Biochemist: Which surface of the target does the binder cover?

Structural biologist: Mainly a helical stretch and the adjoining loop and strand of a putative quinol monooxygenase from Mangrovibacterium. All structures and binding effects here come from computation rather than measurement.

Biochemist: The target sequence is: MINVIATFAVLKEQTDCFLELAEELVNETVKEAGCIEYELIRDQDSRSVFIMVEKWESKEHLDSHSNSDHFRRIIPQISKLVEQEITVRVCNKVF

The starting antibody Fv is: VH: QVQLVESGGGVVQPGRSLRLSCAASGFTLSKYLMHWVRQTTGKGLEWVAIIINNDIFTYYADSVKGRLTISRDNSKNTLYLQMNSLRVEDTALYYCARDFLDDDYTGLAFDIWGQGTMVTVSS VL: DIQMTQSPSTLSASVGDRVTITCRASQSIGDGLAWYQQKPGKAPNLLIYKASTLQSGVPSRFSGSGSGTEFTLTISSLQPDDFATYYCQQEEGNLTFGQGTRVEIK

Numbering is sequential along each chain. HC and LC mark the binder's heavy and light chains; unmarked residues are the target's.

For the first round, is HC Ile50Met/Asn54Arg/Tyr59Ala with LC Asn94Gln predicted to bind better, worse or the same?

Structural biologist: Worse. In CDR-H2, HC Ala59 keeps Arg72 but loses the ring's packing on Phe71 and Pro76, while HC Arg54 only grazes Glu85. HC Met50 and LC Gln94 add packing on Arg72, apparently without compensating.

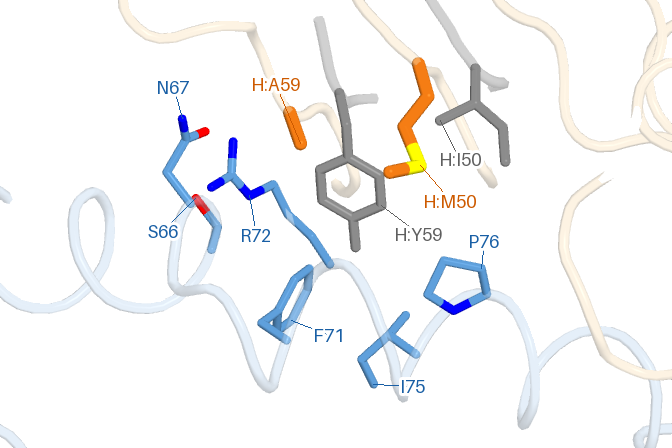
HC Tyr59Ala and Ile50Met near Phe71, Arg72 and Pro76, with old side chains gray, new ones orange and target residues blue. These views use one predicted model apiece and draw its polar contacts as dashes; the text counts only contacts that most of the models share.

Biochemist: Does HC Leu101Tyr/Gly107His gain or lose predicted affinity?

Structural biologist: It loses affinity. Both CDR-H3 positions still contact Lys80, but contacts elsewhere with Gln14, Arg73 and Pro76 disappear. The larger side chains may shift the fit.

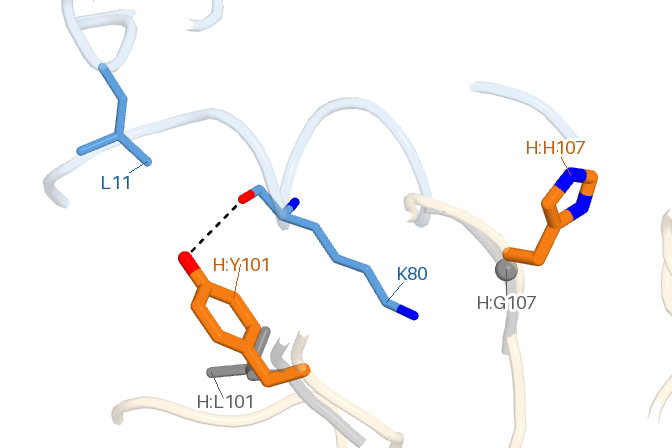
HC Leu101Tyr/Gly107His with Leu11 and Lys80.

Biochemist: If we swap in HC Tyr59Gln, does the modelled hold change?

Structural biologist: Not really. Like alanine, glutamine keeps only Arg72, so losing the ring's packing may not explain the first round.

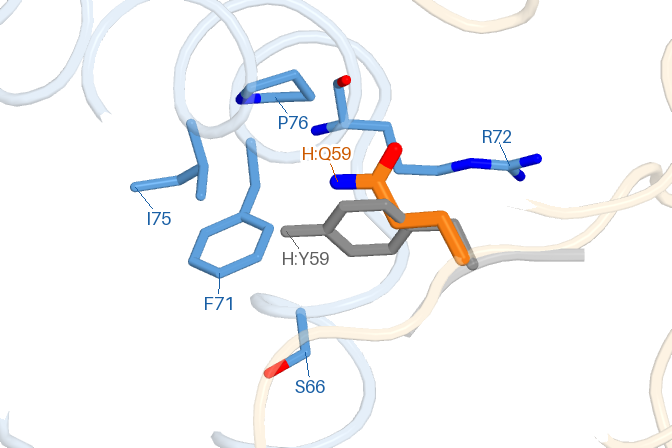
HC Tyr59Gln near Phe71, Arg72 and Pro76.

Biochemist: Consider HC Leu33Asn/Asn53Trp/Tyr59Asp/Phe100Asp. Does it raise, lower or preserve predicted binding?

Structural biologist: It lowers it. HC Trp53 spreads over Val82 through Glu85, and HC Asp59 forms a salt bridge with Arg72. But HC Asn33, in CDR-H1, trades packing on Pro76 and Lys80 for a hydrogen bond to Ser79, and HC 100 loses its backbone bond to Lys80. Loosening Lys80 may outweigh the gains.

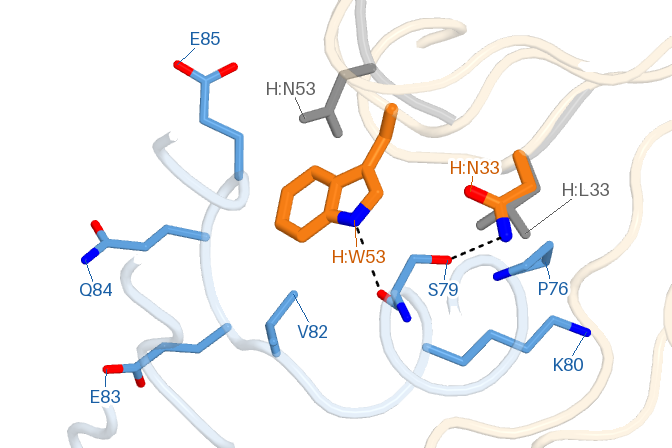
HC Asn53Trp and Leu33Asn near Ser79, Lys80 and Glu85, with the old binder laid onto the new pose.

Biochemist: Is the target expected to be bound less tightly after HC Asn54Gly/Phe57Tyr?

Structural biologist: No, more tightly, making this the current lead. HC Gly54 gives up packing on Glu85. HC Tyr57 keeps Phe71 and Ile75 but releases Ile86 and Val88, while HC Tyr59 now hydrogen-bonds to the Ser66 backbone. Glycine's flexibility may let CDR-H2 settle, though neither mutation is isolated.

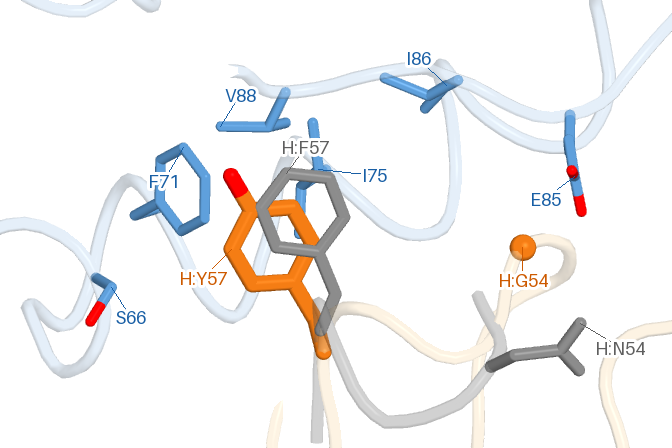
HC Phe57Tyr and Asn54Gly near Phe71, Ile75 and Glu85.

Biochemist: Is LC Asp31Asn computed to be better, worse or the same as the current lead?

Structural biologist: About the same, so the lead stays. Neither side chain at this CDR-L1 position steadily contacts the target.

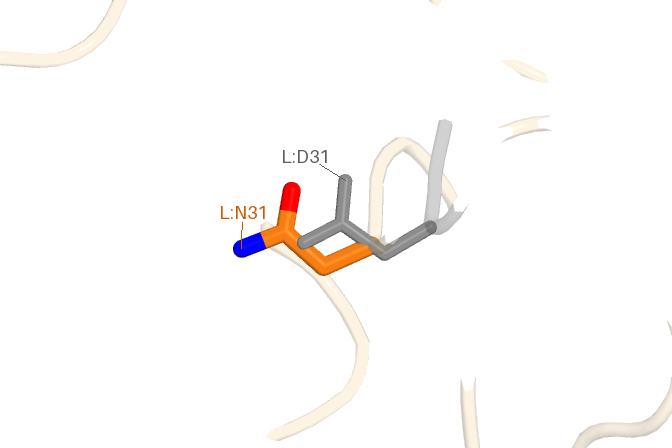
LC Asp31Asn, with no target residue close enough to draw.

Biochemist: Tell me whether HC Gly54Asn/Phe100His/Thr106Trp gains or loses predicted affinity.

Structural biologist: It loses a great deal, and no reliable pose emerges. HC Thr106 hydrogen-bonds to Gln77 and packs against Leu81 in the current lead; tryptophan may not fit there, though the other mutations could contribute.

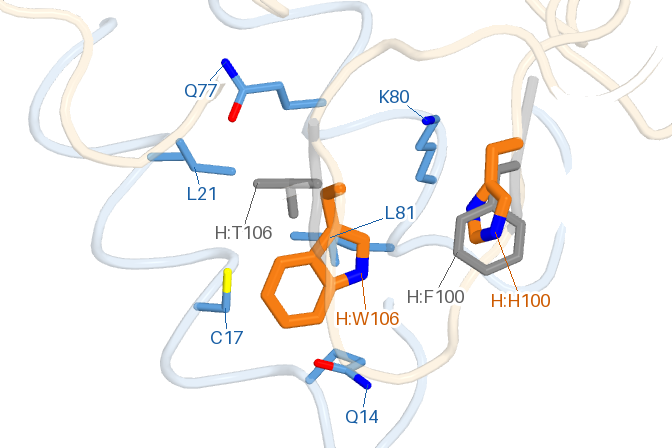
HC Thr106Trp and Phe100His near Gln77, Lys80 and Leu81.

Biochemist: With HC Asn53Ala/Tyr105Pro, does the modelled binder hold on any differently?

Structural biologist: Yes, it loses hold. HC Pro105 packs on Cys17 and Leu81, where tyrosine merely brushed Lys80, but HC Thr106 loses Gln77 and Leu81. HC Ala53 also gives up a hydrogen bond to the Ser79 backbone.

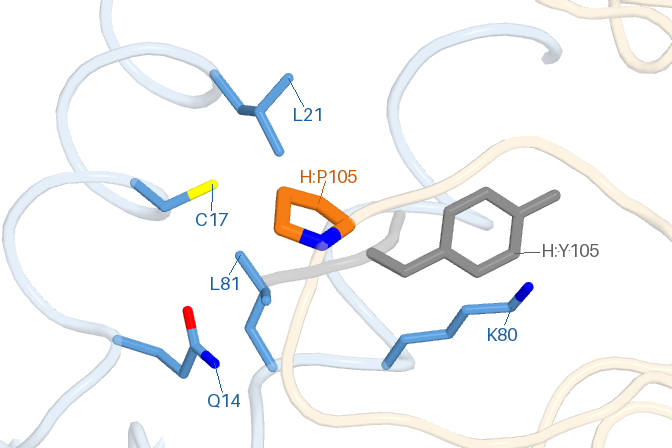
HC Tyr105Pro near Cys17, Lys80 and Leu81.

Biochemist: Take HC Asn53Ala/Thr106His with LC Glu92Leu/Gly93Gln. Is predicted binding raised, lowered or preserved?

Structural biologist: Lowered. HC His106 keeps Leu81 but exchanges Gln77 for Gln14, and the Ser79 bond goes again. In CDR-L3, LC Leu92 lacks glutamate's packing on Arg73 and its complementary charge, while LC Gln93 hardly reaches the target.

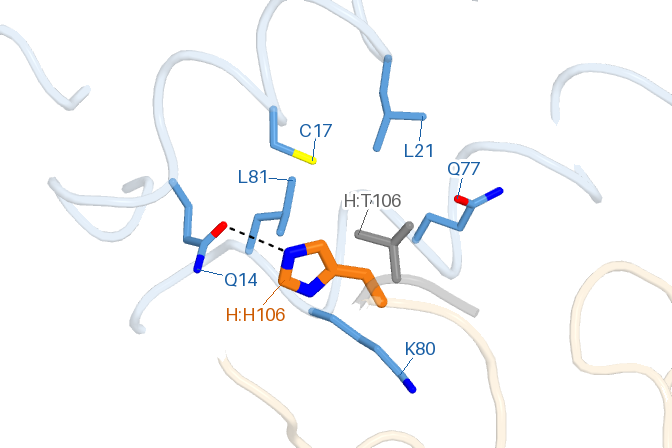
HC Thr106His near Gln14, Gln77 and Leu81.

Biochemist: Should we expect looser binding after HC Leu33Thr/Gly54Ser/Asp99Val with LC Glu92Lys?

Structural biologist: Yes, far looser, with no dependable pose. HC Val99 cannot make aspartate's salt bridge to Lys80, HC Thr33 shortens a side chain packed on that lysine, and LC Lys92 puts positive charge near Arg73. Any could contribute.

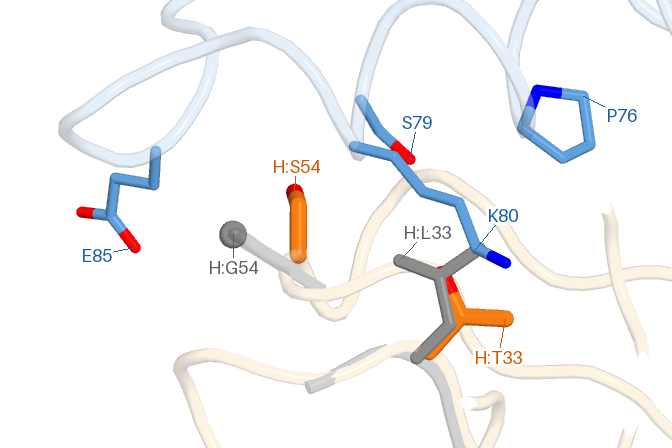
HC Leu33Thr/Gly54Ser near Pro76, Lys80 and Glu85, with the variant laid onto the earlier design's pose.

Biochemist: Is HC Asn53Tyr/Asp99Gly with LC Glu92Phe better, worse or the same in the predictions?

Structural biologist: Far worse, and the pose is again uncertain. Both this round and the previous one remove HC Asp99 and LC Glu92. Since replacing LC Glu92 with leucine cost less, I suspect the Lys80 salt bridge.

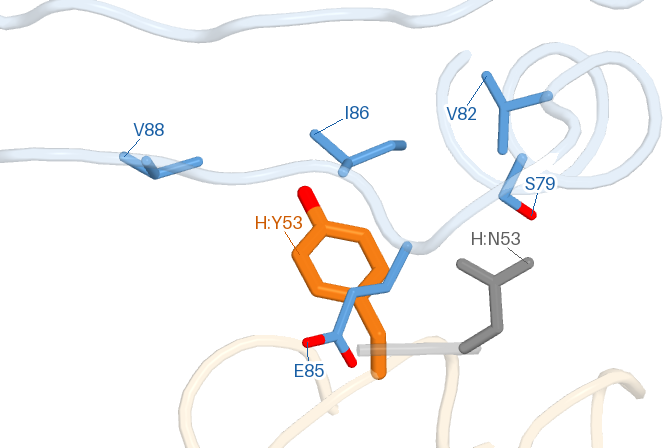
HC Asn53Tyr near Ser79 and Glu85, with the variant laid onto the earlier design's pose.

Biochemist: Does HC Lys31Arg/Tyr105Pro with LC Gly93Leu gain or lose computed affinity?

Structural biologist: It gains, and becomes the current lead. HC Arg31 reaches Glu83, which lysine did not steadily contact, while LC Leu93 only skims Arg72 and Pro76. HC Pro105 packs on Cys17, Gln77, Lys80 and Leu81, this time without costing HC Thr106 its contacts. Its compact nonpolar ring plausibly suits that patch, but the credit is shared.

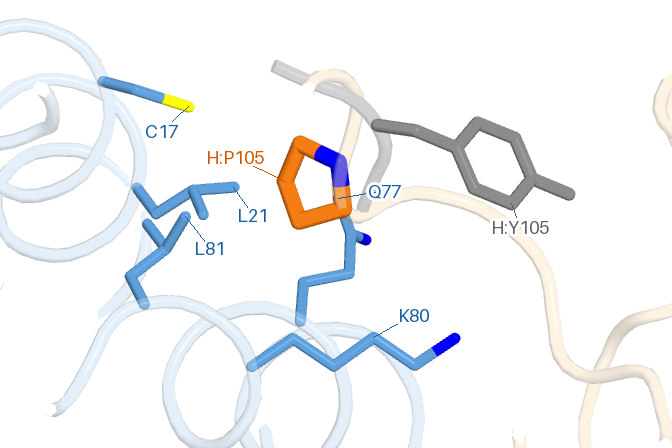
HC Tyr105Pro near Cys17, Gln77, Lys80 and Leu81.

Biochemist: If we swap in HC Asn53Ala alone, does the predicted hold change?

Structural biologist: Yes, it holds on better, and this becomes the current lead. Alanine surrenders the Ser79 bond and packing on Ile86, while HC Ile52 gains Ile75. Perhaps the smaller residue lets its neighbor settle. Alanine and HC Pro105 did worse together in round eight, so the surrounding mutations appear to matter.

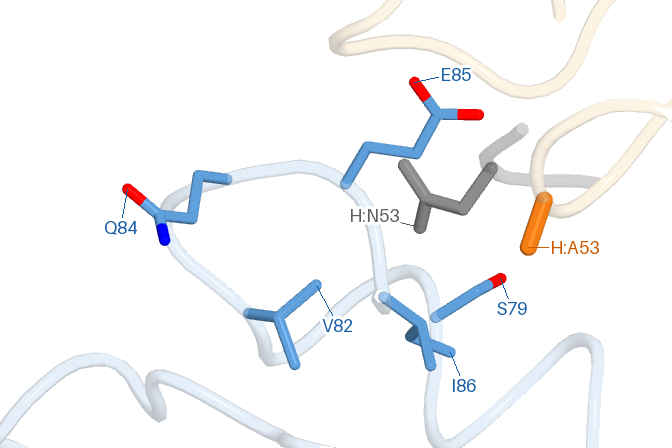
HC Asn53Ala near Ser79, Glu85 and Ile86.

Biochemist: Consider HC Phe100Leu/Ala109Ser with LC Asp31Asn/Gly32Leu. What happens to modelled binding?

Structural biologist: It rises, and all four join the current lead. HC Leu100 keeps the backbone bond to Lys80, the other three make no steady target contact, and HC Leu108 loses Pro76. The contacts don't explain this gain.

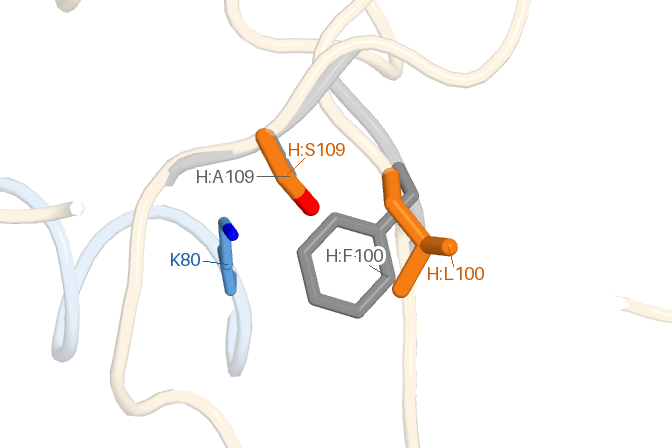
HC Phe100Leu/Ala109Ser with Lys80.

Biochemist: Is the target predicted to be bound less tightly after HC Arg31Gln/Ile52Leu/Leu101Gln?

Structural biologist: Yes, less tightly. HC Leu52 adds Ser79, but HC Gln31 loses arginine's hydrogen bond to the Glu83 backbone, and polar HC Gln101 largely leaves Lys80. Glu85 also loses its bonds to HC Gly54 and framework HC Arg72. Together these probably loosen the target's loop from the binder.

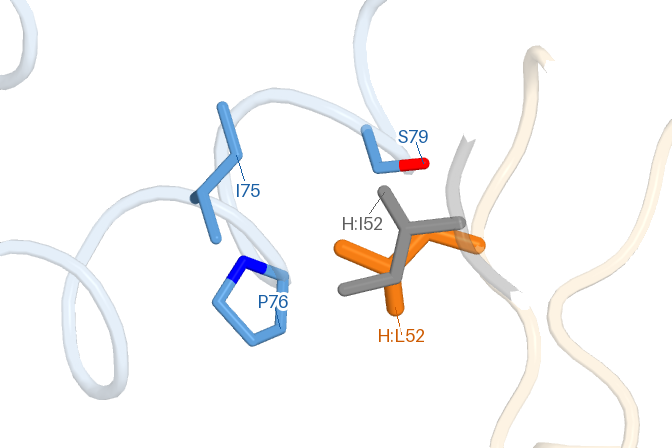
HC Ile52Leu near Ile75, Pro76 and Ser79.

Biochemist: Is HC Leu100Ala/Asp103Asn/Pro105Leu expected to be better, worse or the same?

Structural biologist: Worse. HC Ala100 retains the Lys80 bond, but HC Asn103 loses the backbone bond to Gln14. HC Leu105 packs on Lys80 and Leu81 while losing Cys17 and Gln77, perhaps because proline helped shape the loop.

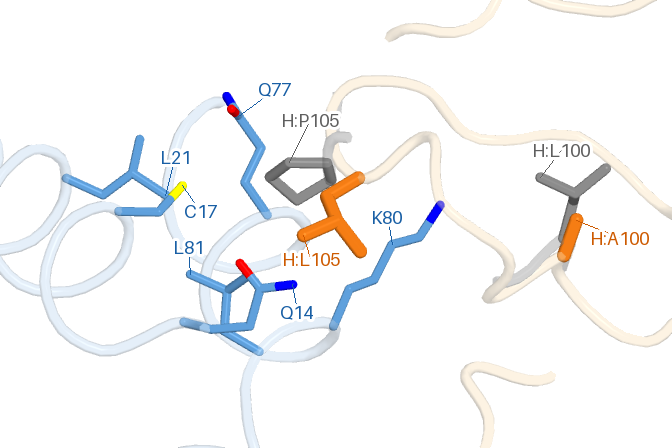
HC Pro105Leu and Leu100Ala near Cys17, Gln77, Lys80 and Leu81.

Biochemist: Which design is best overall?

Structural biologist: The one from round fourteen, predicted to bind far better than the start, with a confidently modelled interface. It carries HC Lys31Arg/Asn53Ala/Asn54Gly/Phe57Tyr/Phe100Leu/Tyr105Pro/Ala109Ser and LC Asp31Asn/Gly32Leu/Gly93Leu.

Its sequence is: VH: QVQLVESGGGVVQPGRSLRLSCAASGFTLSRYLMHWVRQTTGKGLEWVAIIIAGDIYTYYADSVKGRLTISRDNSKNTLYLQMNSLRVEDTALYYCARDLLDDDPTGLSFDIWGQGTMVTVSS VL: DIQMTQSPSTLSASVGDRVTITCRASQSIGNLLAWYQQKPGKAPNLLIYKASTLQSGVPSRFSGSGSGTEFTLTISSLQPDDFATYYCQQEELNLTFGQGTRVEIK

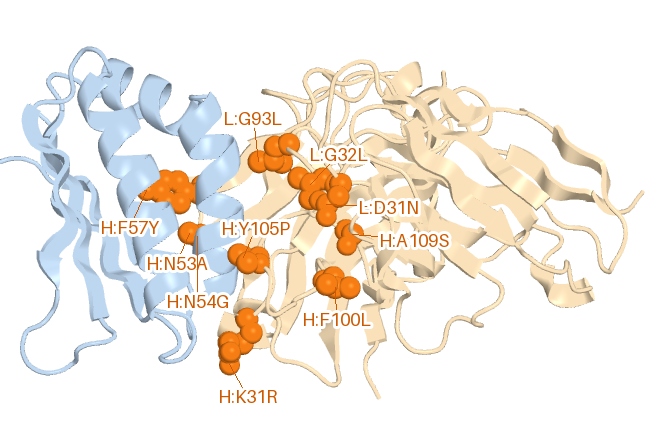
The whole final complex, with the target pale blue, the binder pale orange and side chains that differ from the start as orange spheres.

Biochemist: So what does this target want from a binder?

Structural biologist: The predictions favor enclosing Lys80: an acid at HC 99 for its charge, leucines at HC 33 and 101 along its side chain, and backbone bonds from HC 100 and 107. They favor nonpolar packing on Phe71, Ile75, Pro76 and Val88 from HC Ile52, Ile56 and Tyr57, with small residues at HC 53 and 54. HC Pro105 covers Cys17 and Leu81, and polar partners meet the edges: HC Arg31 at Glu83, HC Arg72 at Glu85 and LC Asn94 at the target's Arg72.

They argue against removing HC Asp99 or enlarging HC 106 and 107, although those changes always come with others. Extra contacts alone are a poor guide to predicted affinity, especially when they come at the expense of Lys80.